# Side-chain recognition between an antibody Fv and L-rhamnose mutarotase

The surface of L-rhamnose mutarotase covered by this antibody Fv centred on a helical stretch bearing acidic, amide and aromatic side chains. A tryptophan-containing segment and an exposed loop completed the site.

Target sequence: MKRKAFLIESKPGLSEEYKKRHNPIWPELKQELKKHGVCNYSIFLHENSESLFGYFEVEDEALFEKLGESEVMQQWWGYMTEVLVCESDQSLKAKEEMLSEVFHLD

Starting Fv: VH: EVQLVQSGAEVKKPGSSVKVSCKASGYSFSIFNYSWVRQAPGQGLEWMGEIDPYTDTTYYAQKFQGRVTITADESTSTAYMELSSLRSEDTAVYYCARSLLAYQALLYWGQGTLVTVSS VL: NFMLTQPHSVSESPGKTVTISCTRSSGSIDPDGVQWYQQRPGSAPTTVIYRGDKRMSGVPDRFSGSIDSSSNSASLTISGLKTEDEADYYCQSFDKSLRALVFGGGTKLTVL

Structure prediction before any mutation:
């Protein structure tokens, strides 16, 4: 089991829409995440900066790497770029920073 | 498997309209987008527009704005493209394709529908 | 607004390698945003490469896609050419300012 965390930012004033779209996520997306070994997935909002911190766990890194090939996952990413800061004005990819783990307690 | 099955060939007179259907098989019709692309005889591919059935949002190429109407019926998993005020230069094969938003890719294509506009 | 420019035709012998270019006229080419479609005579297009270098399921690994940022271009490379590879090939990208798909003009591949 590997623990992963990331940082993304919603566009100004769109963090509530981000939250709305995740409650609930598409049933098809839920199925794809579980199929690729993703579990214990939570996303936390820092309201002042509109930063979002995601945490999840993966059972198998090789299986998880295949999630990027999922058509459902790719459609979700495209859908979510409407509310997320992207890598550039021309990019269809949300700006995402993977975070390093500095502490863990069982 | 994903399949897109289009309606049959049509012969139309100038000034009329044509409506082409595209039935998607498989689950999850509404969460994917559907594009329409045409190809005149001996010519390249030309994007006409697309629909997002989940939000019921349409996007049209500037060239076709005002003449094309794209719709979707979730209950039948069918997308439609209607082109009005037909001219001889609208003679083409019309394709539907399922889009991926993240990269705006057309991964699955219908078999095509020949529309011939002649007097 | 940008155009994608492809050579009108290319030809090569069976067993050899061919490369088809796709050059974006303005703005930076998106390395994950180029698709390649194959269209055999009388048939609908099929997708062979998406996201610059990803092969669709069932596409032989002798088909490969690449991006060259310095020349602002994408390339489709077909090695070990077979007669069934004879087709028209189209590249495609997305114009975010127009919210529109843009196709290249197409390249006729002849296998002699």
């Amino acid at each position: 089991m590997k623990r992963k965390a990331f940082l993304i930012e919603s566009k100004p004033g769109l963090s509530e829409e981000y939250k709305k779209r995740h409650n609930p996520i598409w049933p098809e997306l839920k199925q794809e995440l579980k199929k690729h070994g993703v579990c214990n997935y939570s996303i936390f909002l820092h309201e002042n900066s509109e930063s979002l911190f995601g945490y999840f766990e993966v059972e198998d890194e090789a299986l998880f790497e295949k999630l990027g090939e999922s058509e459902v996952m790719q459609q979700w990413w495209g859908y979510m770029t409407e509310v997320l800061v992207c890598e550039s004005d021309q990019s269809l990819k949300a700006k995402e920073e993977m975070l390093s783990e500095v502490f863990h307690l069982d | 498997e994903v399949q897109l099955v289009q309606s049959g060939a049509e012969v139309k007179k100038p000034g009329s309209s044509v409506k082409v259907s595209c039935k998607a098989s498989g689950y999850s019709f509404s969460i994917f987008n559907y594009s329409w692309v045409r190809q005149a005889p001996g010519q390249g591919l030309e994007w006409m527009g697309e629909i997002d059935p989940y939000t019921d949002t349409t996007y049209y190429a500037q060239k076709f704005q005002g003449r094309v109407t794209i719709t979707a019926d979730e209950s039948t998993s069918t997308a439609y493209m209607e082109l009005s005020s037909l001219r001889s230069e609208d003679t083409a094969v019309y394709y539907c394709a399922r889009s991926l938003l993240a990269y705006q890719a057309l991964l699955y294509w219908g078999q095509g529908t020949l529309v011939t506009v002649s007097s | 607004n940008f155009m994608l420019t492809q050579p009108h035709s290319v030809s090569e012998s069976p067993g050899k390698t061919v490369t088809i270019s796709c050059t974006r006229s303005s703005g930076s080419i998106d390395p994950d945003g180029v698709q390649w479609y194959q269209q055999r005579p009388g048939s609908a297009p099929t997708t062979v490469i998406y996201r610059g270098d990803k092969r669709m399921s069932g596409v032989p690994d002798r088909f490969s896609g690449s991006i060259d940022s310095s020349s602002n271009s994408a390339s489709l490379t077909i090695s070990g050419l077979k007669t069934e590879d004879e087709a028209d090939y189209y590249c495609q990208s997305f114009d975010k300012s127009l919210r529109a798909l843009v196709f290249g003009g197409g390249t006729k591949l002849t296998v002699l």

All structures and binding effects described here were computed, and none was measured. Numbering is sequential along each chain. Binder residues are labelled heavy or light, and other numbered residues belong to the target.

At the start, the heavy chain covered Glu71 through Tyr79 along with Trp26 and Glu28, while the light chain reached the loop from Asp89 to Leu92. Each design was made from, and compared with, the best so far, called the reference.

## 1. Heavy A102E

Heavy Ala102, in CDR-H3, rested against Gln74. The swap to glutamate was predicted to be severely damaging and was dropped. No reliable pose emerged, so the cause is uncertain, but an added negative charge may have been unwelcome beside a helix already carrying Glu71 and Glu82.

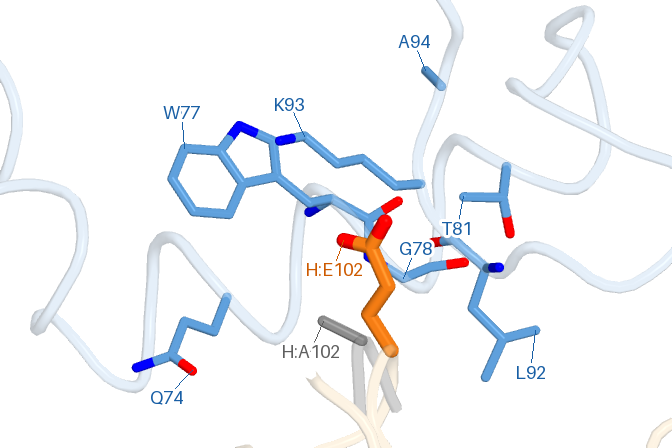
Heavy A102E is overlaid on the reference pose, with the old side chain gray, the new one orange, and target residues including Gln74, Trp77 and Gly78 blue. Throughout, dashed lines are the polar contacts of just the one model drawn; the description keeps to bonds found in a majority of the models.

## 2. Heavy I31S

In CDR-H1, heavy Ile31 nestled against Trp26, Glu28 and Val72, and its backbone hydrogen-bonded to Gln75. Serine was predicted to weaken binding greatly, so isoleucine stayed. The complex could not be modelled with confidence. A small polar side chain probably could not replace the nonpolar bulk covering Trp26 and Val72.

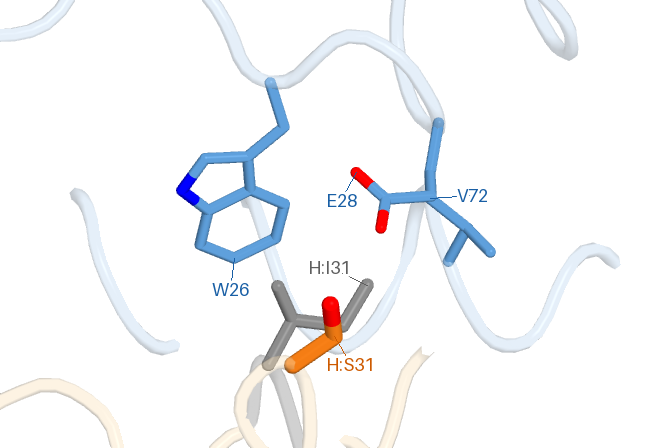
Heavy I31S is overlaid on the reference pose beside target Trp26, Glu28 and Val72.

## 3. Heavy S28D/L101N/Y103F

Heavy Ser28 hydrogen-bonded to Glu28, heavy Leu101 lay across Gln75, Gly78 and Tyr79, and heavy Tyr103 touched Gln74. The triple swap ranked far lower and was set aside, with no dependable pose to inspect. Aspartate may have repelled Glu28, and asparagine may have sacrificed hydrophobic packing, but none of the swaps was isolated.

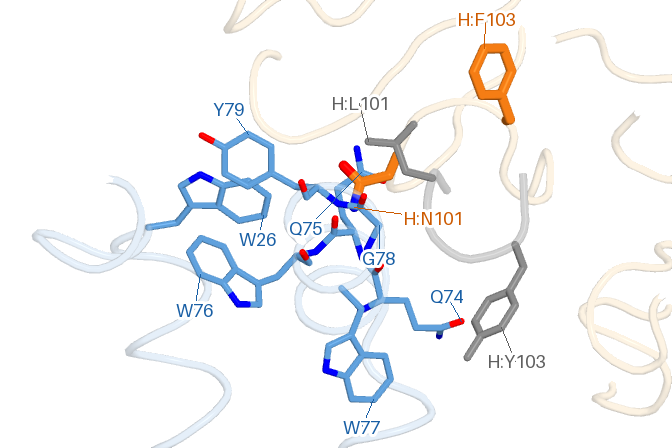
Heavy L101N/Y103F is overlaid on the reference pose near target Gln74, Gln75, Gly78 and Tyr79.

## 4. Light F94Y

Light Phe94, in CDR-L3, leaned on Leu92. Adding a hydroxyl to its ring was predicted to strengthen binding, and this design became the reference. Tyrosine kept the Leu92 contact, while elsewhere light Arg51 gained a hydrogen bond to Gln74. A small adjustment of the light chain might have contributed, since the local contacts did not explain the gain.

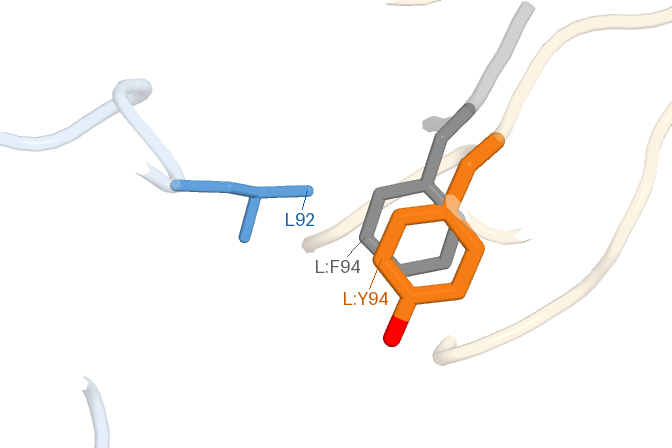
Light F94Y is shown beside target Leu92.

## 5. Light R51Y

Light Arg51, in CDR-L2, lay against Gln74 and hydrogen-bonded to it. Tyrosine was predicted to be tolerated without benefit, leaving the reference unchanged. The ring only grazed Gln74. Heavy Tyr103 gained contact with Leu92 as light Tyr94 lost it, and light Lys96 lost its bond to the Ser91 backbone. The arginine's hydrogen bond therefore seemed dispensable, or its loss was offset.

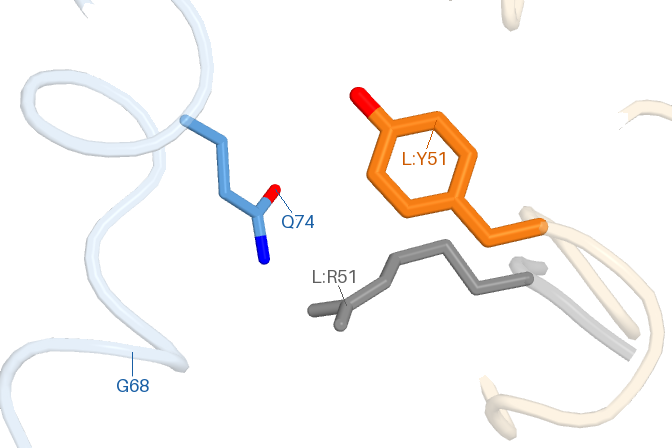
Light R51Y is shown with target Gly68 and Gln74.

## 6. Heavy R98K/S99M/L101I

Within CDR-H3, heavy Arg98 formed a salt bridge with Glu71, heavy Ser99 brushed Gln75, and heavy Leu101 covered Gly78 and Tyr79 while its backbone bonded to Gln75. Together the swaps were predicted to diminish binding and were not kept.

All those contacts survived, and isoleucine added packing against Gln75, so no missing interaction accounted for the result. Geometry may have mattered: lysine lacks arginine's flat, forked set of donors, and isoleucine branches closer to the backbone than leucine.

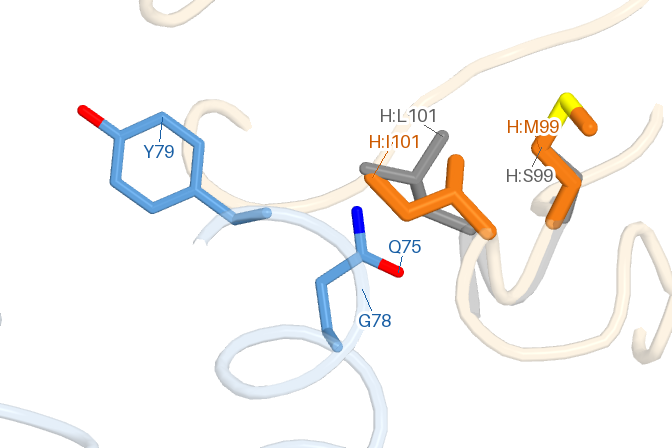
Heavy S99M/L101I is shown with target Gln75, Gly78 and Tyr79.

## 7. Heavy R98Y

Here heavy Arg98, the salt-bridge partner of Glu71, was swapped alone. The design ranked far below the reference and was discarded. Its placement on the target was uncertain, but neutral tyrosine cannot form an ion pair, which suggested that positive charge opposite Glu71 was important.

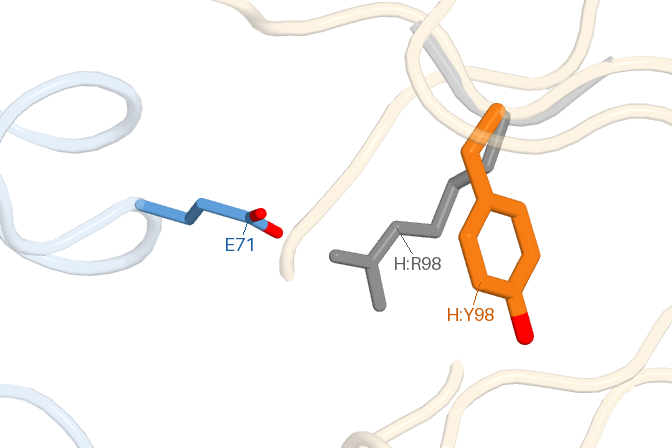
Heavy R98Y is overlaid on the reference pose next to target Glu71.

## 8. Heavy D52F

Heavy Asp52, in CDR-H2, had no consistent contact with the target. Phenylalanine was predicted to boost binding greatly and joined light F94Y in the reference.

The new ring settled against Tyr79, plausibly extending a hydrophobic patch while removing a carboxylate that is costly to shield from water. The gain came despite light-chain contacts lost at Gln90, Ser91 and Leu92, suggesting that covering Tyr79 mattered more.

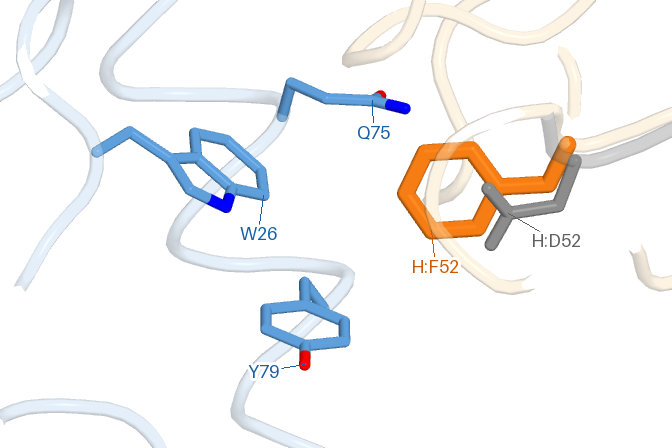
Heavy D52F is shown with target Trp26, Gln75 and Tyr79.

## 9. Heavy Y108K

At the end of CDR-H3, heavy Tyr108 pressed against Glu71 and hydrogen-bonded to it. Lysine was predicted to weaken binding, so tyrosine remained. The new side chain found no stable partner, light Arg51 lost its bond to Gln74, and heavy Leu101 gained packing against Gln75. A flexible positive charge apparently could not replace a ring holding its hydroxyl toward the carboxylate.

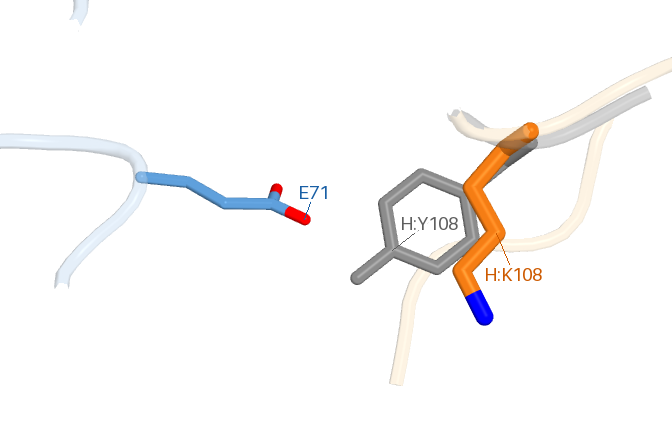
Heavy Y108K is shown near target Glu71.

## 10. Heavy N33D/R98K/Y103T

In the reference, heavy Asn33 hydrogen-bonded to Gln75, heavy Arg98 paired with Glu71, and heavy Tyr103 lay against Leu92. This combination ranked lower and was not carried forward.

Aspartate and lysine preserved their respective polar links, whereas threonine left Leu92 and only skimmed Gln74. Packing increased elsewhere at Gln75, Gln90 and Leu92, but light Arg51 lost its hydrogen bond. The missing ring, the added acid or altered salt-bridge geometry could each have contributed.

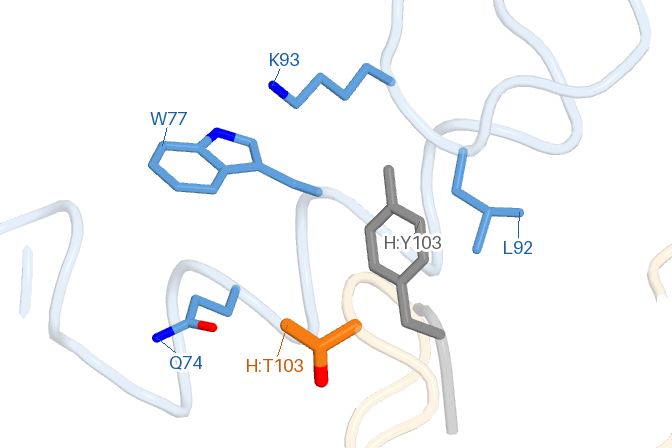
Heavy Y103T is shown with target Gln74, Trp77, Leu92 and Lys93.

## 11. Heavy D56G

Heavy Asp56, in CDR-H2, made no lasting contact with the target. With glycine the design ranked about level, and the reference stood. Glycine also made no steady contact, although heavy Leu101 gained packing against Gln75. Removing an acid apparently offered little this far from the target.

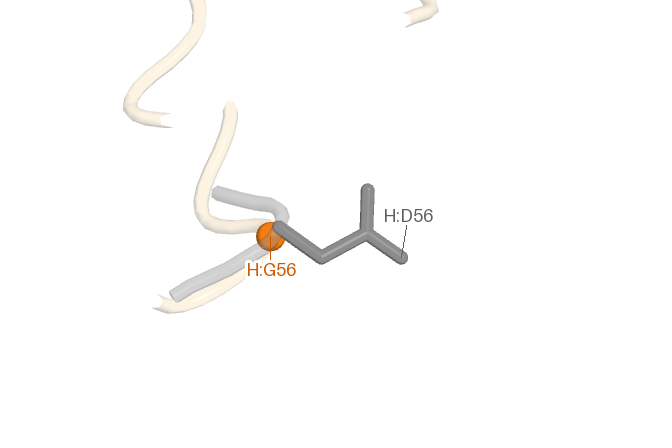
Heavy D56G is shown with no target residue close enough to draw.

## 12. Heavy A102L

Heavy Ala102 now made only glancing contact with Trp77 and Gly78. Leucine was predicted to leave binding about unchanged and was not adopted. It reached Gln74, Gly78 and Leu92, and heavy Leu101 again gained packing against Gln75. The position thus seemed to have room, pointing to charge rather than size as glutamate's problem in design 1.

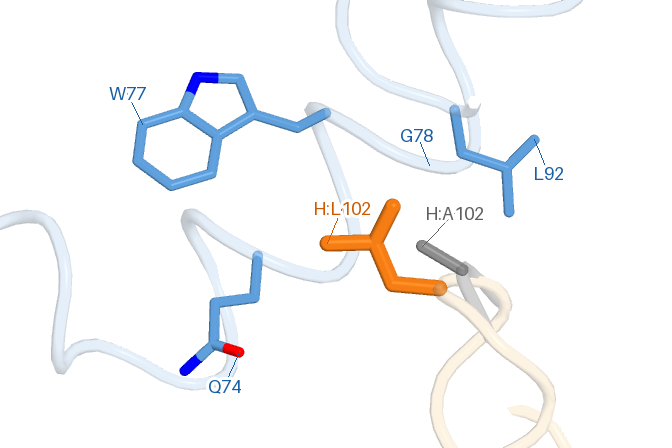
Heavy A102L is shown among target Gln74, Trp77, Gly78 and Leu92.

## 13. Heavy S99L/A102R and light M56R

Heavy Ser99 lightly touched Gln75, heavy Ala102 grazed Trp77 and Gly78, and light Met56, in CDR-L2, had no regular target partner. The combined swaps were predicted to be advantageous, and all entered the reference.

Heavy Arg102 lay along Gln74 and Lys93, while heavy Leu99 and light Arg56 only just reached Gln75 and Glu71, respectively. The light chain recovered its contacts at Gln90, Ser91 and Leu92, although heavy Leu107 left Glu71 and light Arg51 lost its bond to Gln74. Added positive charge may have suited this generally acidic site, but no new salt bridge appeared and no single swap could be credited.

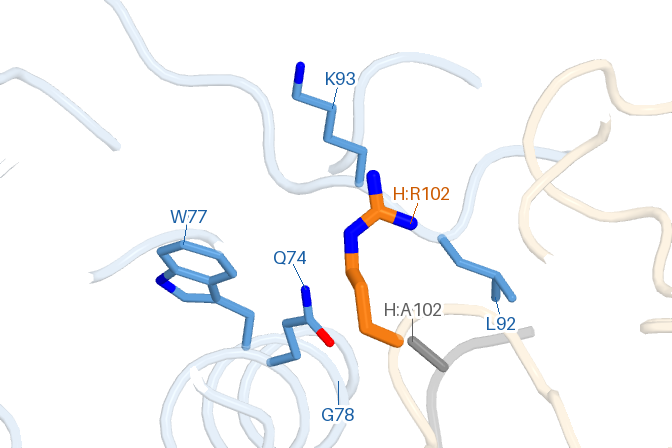
Heavy A102R is shown with target residues including Gln74, Leu92 and Lys93.

## 14. Heavy S28R/T55F/L101N

Heavy Ser28 by now scarcely met Glu28, heavy Thr55 touched Tyr79, and heavy Leu101 spanned Gln75, Gly78 and Tyr79. Swapping all three was predicted to diminish binding sharply, and the reference was retained.

Arginine formed a salt bridge with Glu28, phenylalanine contacted Arg21 and Tyr79, and heavy Arg102 spread onto Trp77 and Gly78. Asparagine kept the backbone bond to Gln75 but lost Tyr79. Because heavy L101N also appeared in design 3, it was a plausible cause, though never tested alone.

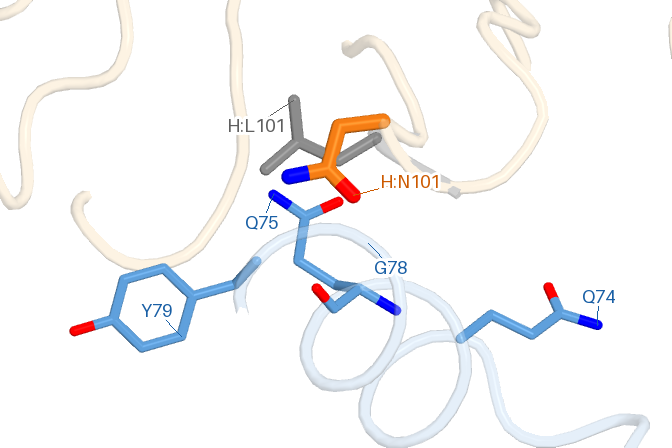
Heavy L101N is shown with target Gln74, Gln75, Gly78 and Tyr79.

## 15. Heavy Y59R

Heavy Tyr59, in CDR-H2, made marginal contact with Glu82. Arginine was predicted to be tolerated but brought no clear gain, so tyrosine stayed. No persistent contact formed, perhaps because opposite charges at an exposed rim can remain comfortably solvated without pairing.

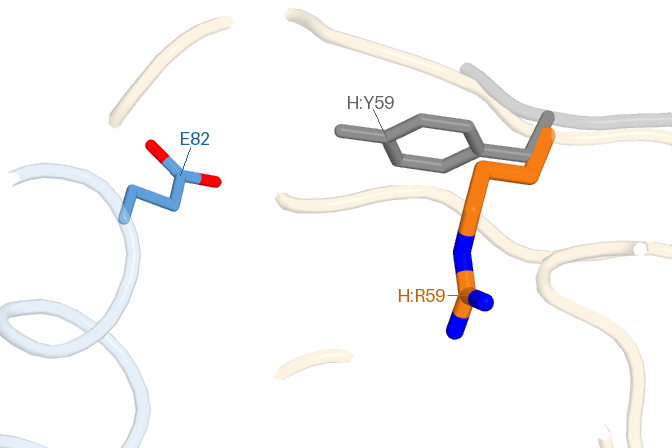
Heavy Y59R is shown near target Glu82.

## The resulting design and the target's preferences

Design 13 was the best overall, ranking far higher than the start with a confidently predicted interface. It carried heavy D52F/S99L/A102R and light M56R/F94Y.

Final Fv: VH: EVQLVQSGAEVKKPGSSVKVSCKASGYSFSIFNYSWVRQAPGQGLEWMGEIFPYTDTTYYAQKFQGRVTITADESTSTAYMELSSLRSEDTAVYYCARLLLRYQALLYWGQGTLVTVSS VL: NFMLTQPHSVSESPGKTVTISCTRSSGSIDPDGVQWYQQRPGSAPTTVIYRGDKRRSGVPDRFSGSIDSSSNSASLTISGLKTEDEADYYCQSYDKSLRALVFGGGTKLTVL

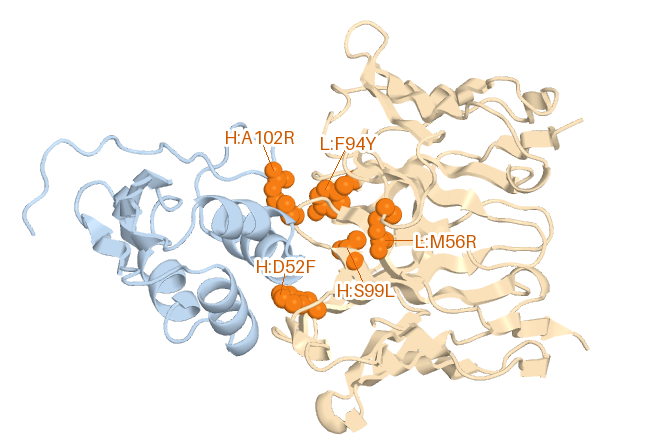
The final complex is shown with the target pale blue, the binder pale orange, and side chains that differ from the start as orange spheres.

The predictions favored nonpolar cover for Trp26, Val72 and Tyr79, supplied by aliphatic heavy Ile31 and heavy Leu101 and by aromatic heavy Phe52 and heavy Tyr54. Glu71 was best served by a salt bridge from heavy Arg98 and a hydrogen bond from heavy Tyr108. Gln75 was held by heavy Asn33 and the backbone at heavy positions 31 and 101. Against Leu92, tyrosine was preferred to phenylalanine at light position 94, while heavy position 102 accommodated alanine, leucine or, alongside other swaps, arginine.

On the heavy chain, the predictions disfavored glutamate at 102, serine at 31, tyrosine at 98, lysine at 108 and, less certainly, asparagine at 101. Swaps at heavy positions 56 and 59 and light position 51 changed little. Overall, they favored preserving the fit around Glu71, Gln75 and Tyr79 over adding contacts at the rim.